# A minibinder against a bacterial PAD1/JAB1 protein

The binder covers the partly hydrophobic face of a target helix, the neighboring strand, and loops that offer acidic side chains and exposed backbone. The target is a putative bacterial metal-dependent protease of the PAD1/JAB1 superfamily.

Target sequence: MHIPIALRQEILTHLDACLPQEGCGLLGGKEDRCERFLAIPNELHSPNGFRMDAQAQLQAFLQMEDLGLDLLAFFHSHPRGPQVPSATDVAEFAYPGVVSLICVPDNKNWIVRGFDIRSDQVMEISLIWEK

Starting binder, 94 residues: MKNLEKLKNFDKEKFKKYKKRQVKKLEKEIKKFDSKSEFIQYILKQVKNLSRIPAKSIADLAKFQQAKFSIKRHLKGYDKEVKEKLEEILFEDY

Co-folded model of the target and the binder:
């Protein structure tokens, strides 16, 4: 999956502003290239879990439809790790073909990993940061 | 789904009717194709999962829309006519 560096920065700026709570959102795009970052409020206000605000999520889907974008990824942070999907993430966000991005702060930087979550299998996928 | 953007009162019956119509149209269209195809069997399973999403809350509607985007991702690389027909149904007006 291809992610422009400018878009990576938008995602991480949002997630950093949410600390110490989990931040979340959506990535829209075409083919395998992300084009739009859509921040979604975390209803739980929690460092240990997230639940996207449903009204904001629906507004984001309408926006993607109006722009002719596909849903390419969800993203959320794990402020205290781990760098992999939790059991809850697997149970609730198994949407094959839609990548789950897990973002973890690490010494003033961020680690970003992408996963294709299926009902009983998690596969890490390659992220390509484009200029 | 444009008319849902600012709902304060979730219309449970409207969503229930929309979901039923969507699932029925998708199943009818998909059944025109080879039922032994691994791809067709997978898509039928995803459409059945759409029917199982409750119609009780705005969160259920968000899950329903999300599942439709996931189905759309699986249509890429398939026959263009089939993809366009299924996408037309998936994203028809509420």
């Amino acid at each position: 999956m291809h992610i422009p560096i400018a878009l990576r920065q938008e995602i991480l700026t949002h997630l950093d502003a949410c600390l110490p709570q989990e931040g979340c959102g959506l990535l829209g795009g075409k083919e395998d290239r992300c084009e739009r970052f859509l921040a979604i409020p975390n209803e739980l206000h929690s460092p240990n879990g997230f639940r996207m605000d449903a009204q904001a999520q629906l507004q984001a889907f309408l926006q993607m439809e109006d722009l002719g974008l596909d849903l390419l990824a969800f993203f959320h942070s794990h402020p205290r790790g781990p760098q992999v999907p939790s059991a809850t993430d697997v149970a609730e966000f198994a949407y094959p073909g839609v990548v789950s991005l897990i973002c973890v702060p690490d010494n003033k930087n961020w680690i970003v990993r992408g996963f294709d979550i299926r009902s009983d299998q998690v596969m890490e996928i390659s992220l390509i940061w484009e200029k | 789904m444009k008319n849902l953007e600012k709902l304060k009162n979730f219309d449970k019956e409207k969503f229930k009717k929309y979901k039923k119509r969507q699932v029925k149209k998708l199943e009818k269209e998909i059944k025109k194709f080879d039922s032994k195809s691994e791809f067709i069997q997978y898509i039928l399973k995803q459409v059945k999962n759409l029917s199982r999403i409750p119609a009780k809350s705005i969160a259920d509607l968000a899950k329903f829309q999300q599942a439709k985007f996931s189905i759309k991702r699986h249509l890429k690389g398939y026959d263009k006519e089939v993809k366009e027909k299924l996408e037309e149904i998936l994203f028809e007006d509420y």

Binder helix 4 makes most of the initial contacts, running from target A54 and L58, past F61 and Y95, to P96 and the acidic D32 and D70. All structures and binding outcomes here are computed, not measured. Each round applies substitutions to the incumbent, the best binder so far.

## The contact face of helix 4

Round 1 makes A67V and F69T, and predicted binding falls sharply. Binder A67 only grazes target Y95, whereas binder F69 rests on target F61, M64 and L71. The variant has no reliable docked structure. Exchanging an aromatic ring for a small polar group plausibly uncovers that hydrophobic patch, though the valine may also contribute.

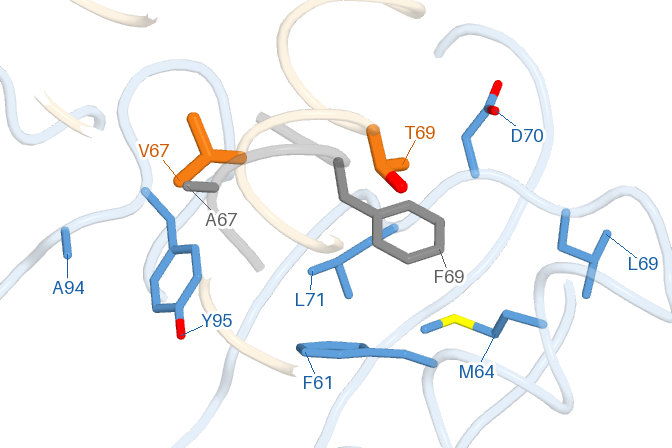
F69T and A67V near target F61, M64, L71 and Y95, with old side chains gray, new ones orange and target residues blue. These views use one predicted model apiece and draw its polar contacts as dashes; some don't hold up in repeat predictions, and the text doesn't count them.

In round 2, introducing A62M and K72E greatly lowers predicted affinity. Binder A62 fits against target A54, Q57 and L58, and binder K72 forms a salt bridge with target D70. No dependable pose emerges. Methionine may crowd the helix and glutamate may repel the aspartate, but their effects cannot be separated.

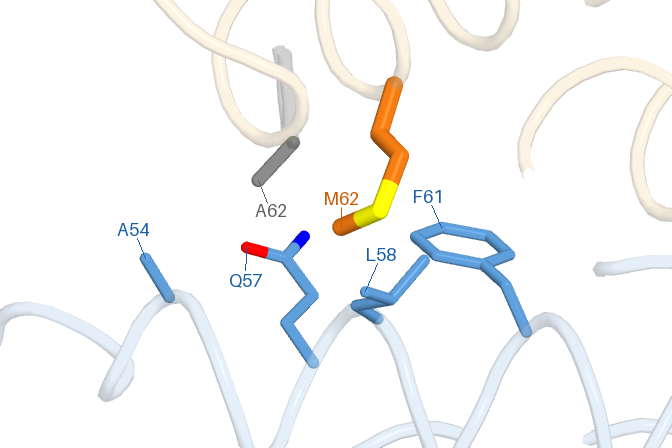
A62M beside target A54, Q57, L58 and F61.

Round 3 tries I58V and Q65R, giving a binder predicted to be about equivalent to the incumbent. Valine keeps the isoleucine's contacts with target A54, Q55 and L58. Arginine retains the glutamine's contacts with target L58 and F61, reaches L62, and pairs with E65. The added salt bridge brings no evident net gain, and both substitutions are dropped.

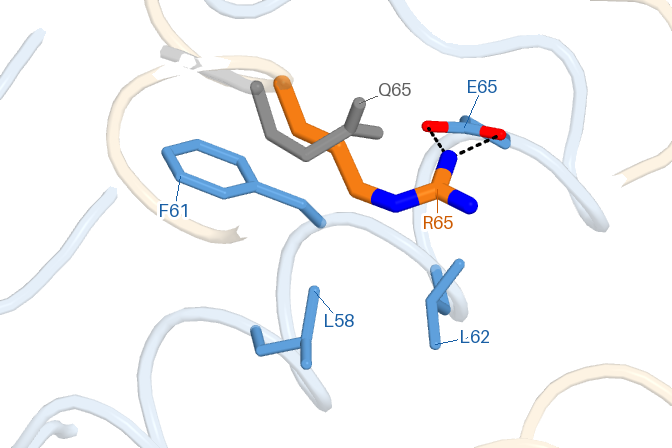
Q65R with target L58, F61, L62 and E65.

Round 4, Q66W with K72H, shows a steep decline in predicted affinity. Tryptophan keeps the glutamine's hydrogen bond to target Q57 and its contacts with F61, F74 and Y95, adding target L26 and L71. However, binder H72 offers target D70 only a hydrogen bond, and binder R73 loses its salt bridge to target D32. The weakened charge pairing may outweigh the extra packing.

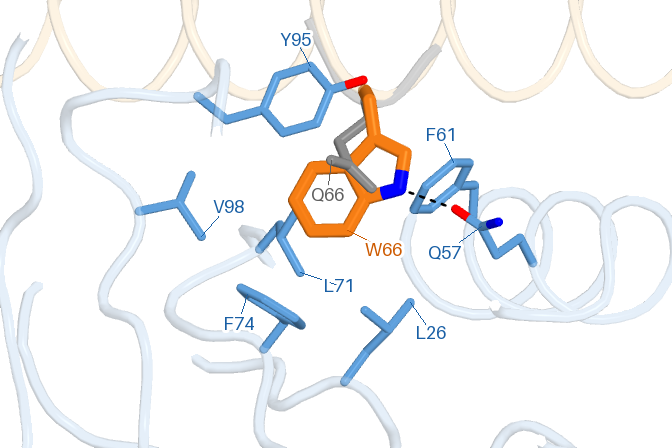
Q66W among target L26, Q57, F61, L71, F74 and Y95.

## Facing the target helix

The round 5 mutant carries E5W and K72E; its predicted binding is diminished. In binder helix 1, E5 touches target L62, and tryptophan extends this to target L58 and F61. Binder E72 makes no lasting contact, while binder K76 takes over the pairing with target D70. Losing K72 is the likelier cost, although this model shows that a glutamate there can still permit docking.

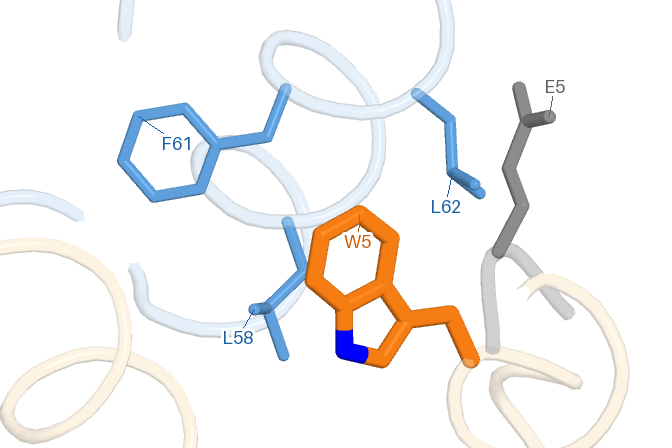
E5W near target L58, F61 and L62, with the old binder superimposed on the new pose.

In round 6, E5R and K6R leave the predicted interaction about as strong as the incumbent's. Position 5 gives up its contact with target L62, and position 6 has no stable partner before or after. The glutamate's contact therefore seems dispensable.

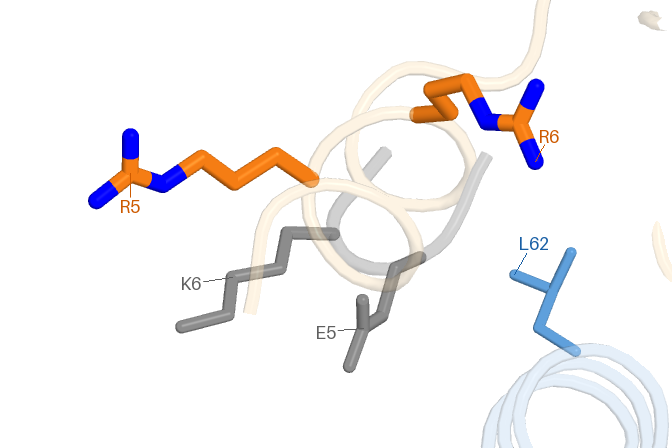
E5R and K6R near target L62, with the old binder superimposed on the new pose.

With A59G and L61Y in round 7, predicted binding stays put. Binder position 59 still only brushes target A54, and tyrosine lies on target L58 as leucine did. Binder N3 gains hydrogen bonds to target D66, while binder S70 loses its hold on target Y95 and P96, changes that may offset each other. The starting design remains the incumbent.

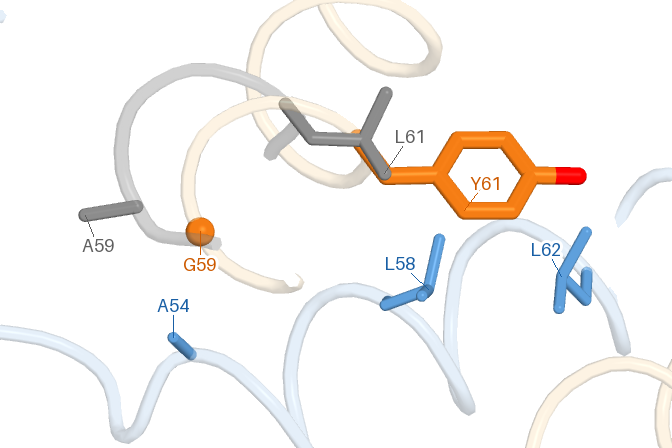
L61Y and A59G beside target A54, L58 and L62.

## Along helix 4 to the target loops

Round 8 introduces L61W and H74N, which raise predicted affinity. Where leucine touched target L58, the broad tryptophan ring covers both L58 and L62. Asparagine keeps the histidine's hydrogen bond to the backbone of target P96 but not its packing there. Binder N3 also engages target L62 and D66. Wider hydrophobic coverage is a plausible cause, though neither substitution is tested alone. Both carry forward in the new incumbent.

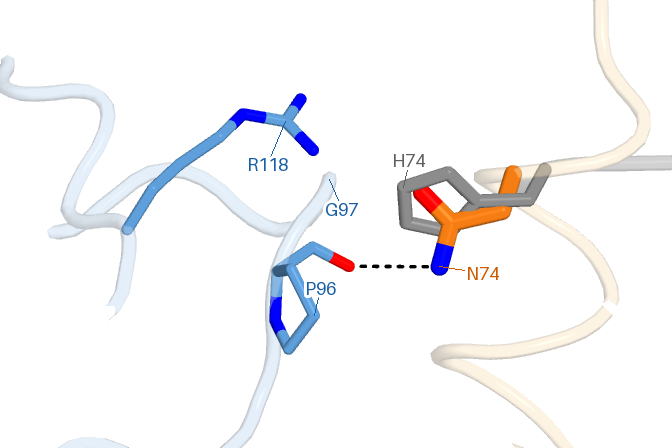
H74N beside target P96, G97 and R118.

In round 9, A62W and Q65N make a far poorer predicted binder. In the incumbent, A62 sits against target Q57 and L58, while Q65 contacts target F61 and L62 and hydrogen-bonds to E65. The variant finds no convincing placement. As with methionine earlier, bulk at binder position 62 may hold the helices apart; the shorter asparagine may also fall short of its partners.

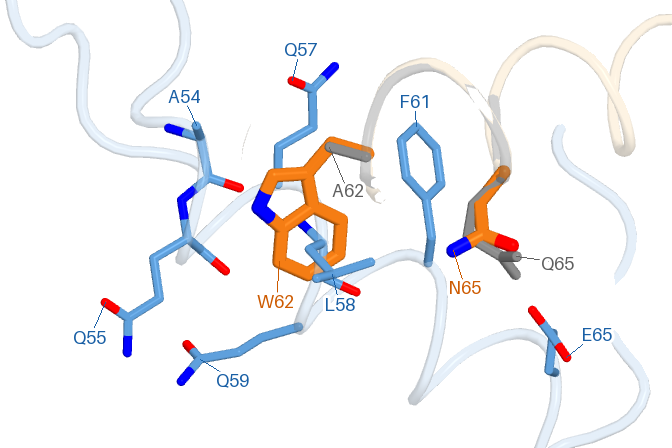
A62W and Q65N, overlaid on the earlier pose, near target Q57, L58, F61 and E65.

Round 10 pairs F69I with N74R, and predicted affinity declines steeply. Binder F69 spans target F61, M64, E65, D70 and L71, and binder N74 bonds to the target P96 backbone. The model cannot place the variant reliably. Isoleucine, like threonine, is branched near the backbone and may not replace a flat ring, while arginine may fit poorly near target R118.

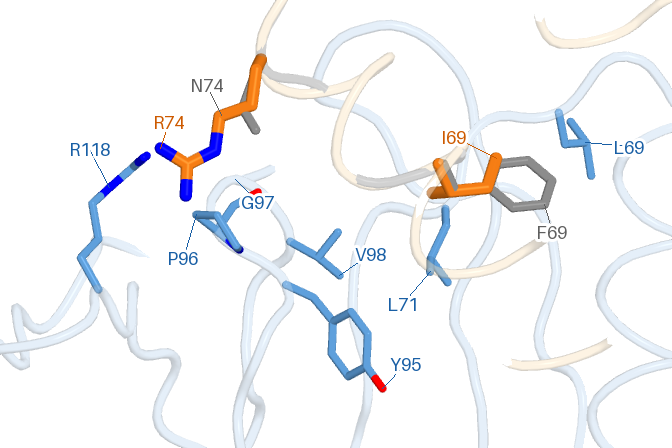
F69I and N74R, overlaid on the earlier pose, near target L71, P96 and R118.

The round 11 mutant has Y42F and N74S; predicted binding is preserved. In binder helix 3, Y42 skims target P96 and R118, whereas phenylalanine settles onto P96. Serine loses the asparagine's hydrogen bond to that proline's backbone. Either the bond is inessential or other contacts compensate, including a new salt bridge from binder R73 to target D70. The incumbent stays.

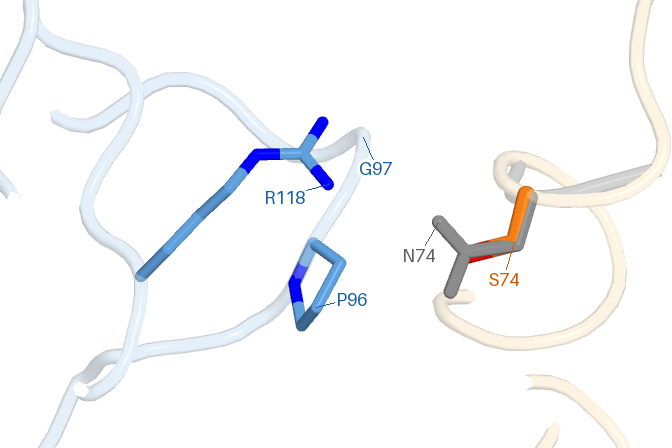
N74S beside target P96, G97 and R118.

In round 12, Q66L and R73L make the predicted interaction much weaker. Binder Q66 hydrogen-bonds to target Q57 and Y95 amid aromatic side chains. Binder R73 bonds to the target E31 backbone, pairs with D32, and lies along target L72 and G97. Leucines can make none of these polar interactions, which may explain the absence of a credible pose, but this round cannot apportion the loss.

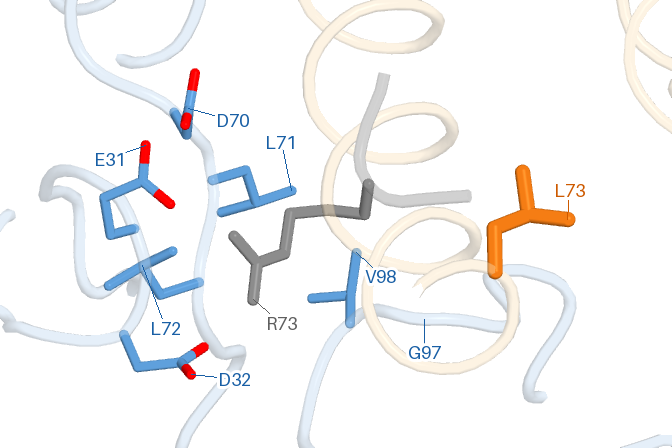
R73L, overlaid on the earlier pose, near target E31, D32, L72 and G97.

With K72E and K83L in round 13, predicted binding drops sharply. Binder K83, in helix 5, has no persistent target contact, while K72 pairs with target D70. Docking becomes unreliable. Every variant lacking K72 has fared worse, which implicates the lost charge pair, although each carried a second substitution.

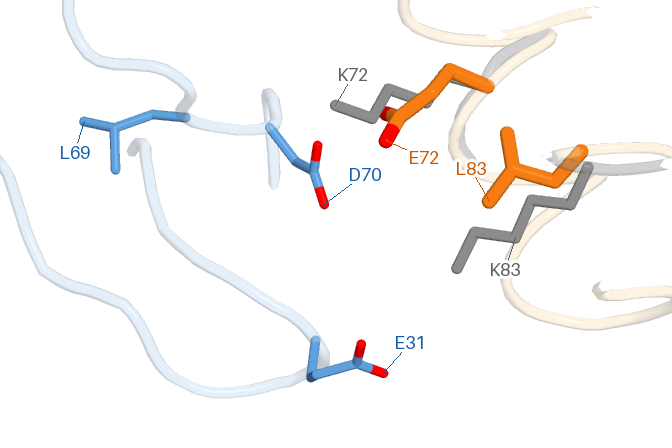
K72E and K83L, overlaid on the earlier pose, with target E31, L69 and D70.

## Helix 1 and the polar contacts of helix 4

Introducing L7I and Q46L in round 14 raises predicted affinity. Binder L7 contacts target L58 and Q59, and isoleucine adds Q55 and L62. Position 46, in binder helix 3, has no lasting target contact either way. Binder R73 also gains a salt bridge to target D70 and a hydrogen bond to the G97 backbone. A closer fit of helix 1 is a reasonable inference, though L46 could act through the binder's fold. Both substitutions enter the incumbent.

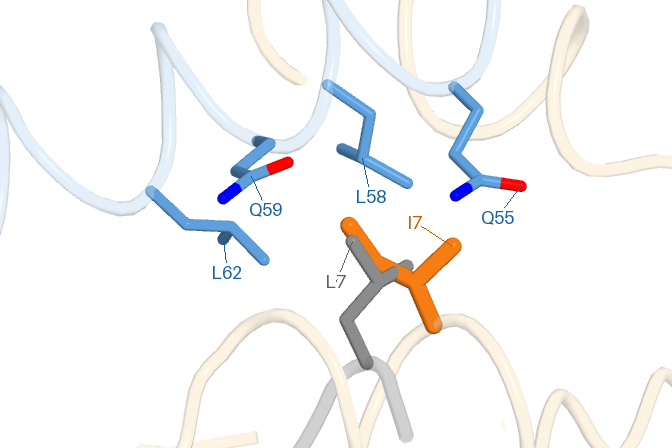
L7I against target Q55, L58, Q59 and L62.

Round 15 tries L4E and Q66L, yielding a binder predicted to match the incumbent. Binder L4 hardly reaches target Q55 and Q59, whereas glutamate hydrogen-bonds to Q59. Binder L66 loses the glutamine's hydrogen bonds but stays against target F61, F74 and Y95. Leucine thus appears tolerable here, pointing toward R73L in round 12, although the surrounding sequence differs. Neither substitution is kept.

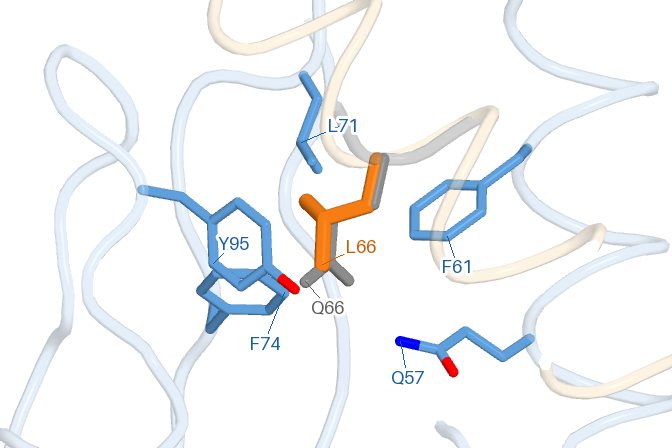
Q66L among target Q57, F61, F74 and Y95.

Round 16, A67S with R73Q, shows no real departure from the incumbent's predicted affinity. Serine, like alanine, only grazes target Y95. Glutamine loses the arginine's salt bridges and backbone hydrogen bonds, keeping only contact with target G97. Binder K76 shifts from target D32 to E31. The contacts do not explain why so much can be lost; perhaps this exposed site accepts a polar residue more readily than leucine. The incumbent stays.

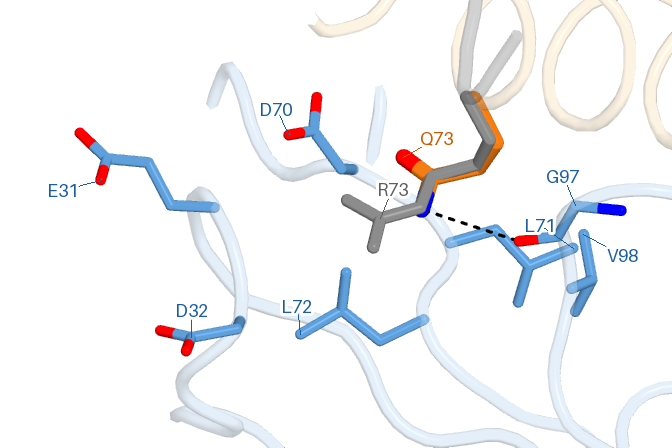
R73Q near target E31, D32, D70 and G97.

## What the target wants

The best design is the round 14 incumbent, carrying L7I, Q46L, L61W and H74N. Its modelled interface is confident, and its predicted binding is far better than the starting design's.

Final binder: MKNLEKIKNFDKEKFKKYKKRQVKKLEKEIKKFDSKSEFIQYILKLVKNLSRIPAKSIADWAKFQQAKFSIKRNLKGYDKEVKEKLEEILFEDY

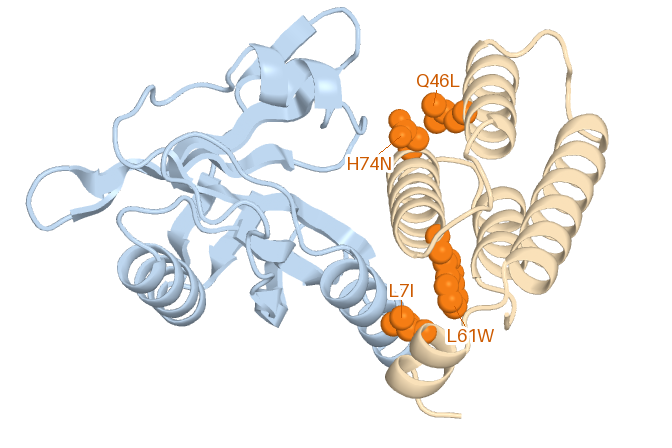
The final complex, with the target pale blue, the binder pale orange and side chains that differ from the start as orange spheres.

The predictions favor hydrophobic coverage of target L58 and L62 by binder I7 and W61, a small residue at binder position 62, and phenylalanine at 69 over target F61, M64 and L71. They favor lysine at binder position 72 opposite target D70. Binder position 66 accepts glutamine or leucine against the target's aromatic residues, 73 accepts arginine or glutamine, and 74 accepts a small polar side chain beside target P96.

Because substitutions came in pairs, individual preferences remain inferences. The predictions argue against bulk at binder position 62, threonine or isoleucine at 69, loss of the positive charge at 72, and leucine at 73. Tryptophan at 66 and arginine at 74 are also suspect. Extra contacts alone do not ensure better predicted binding.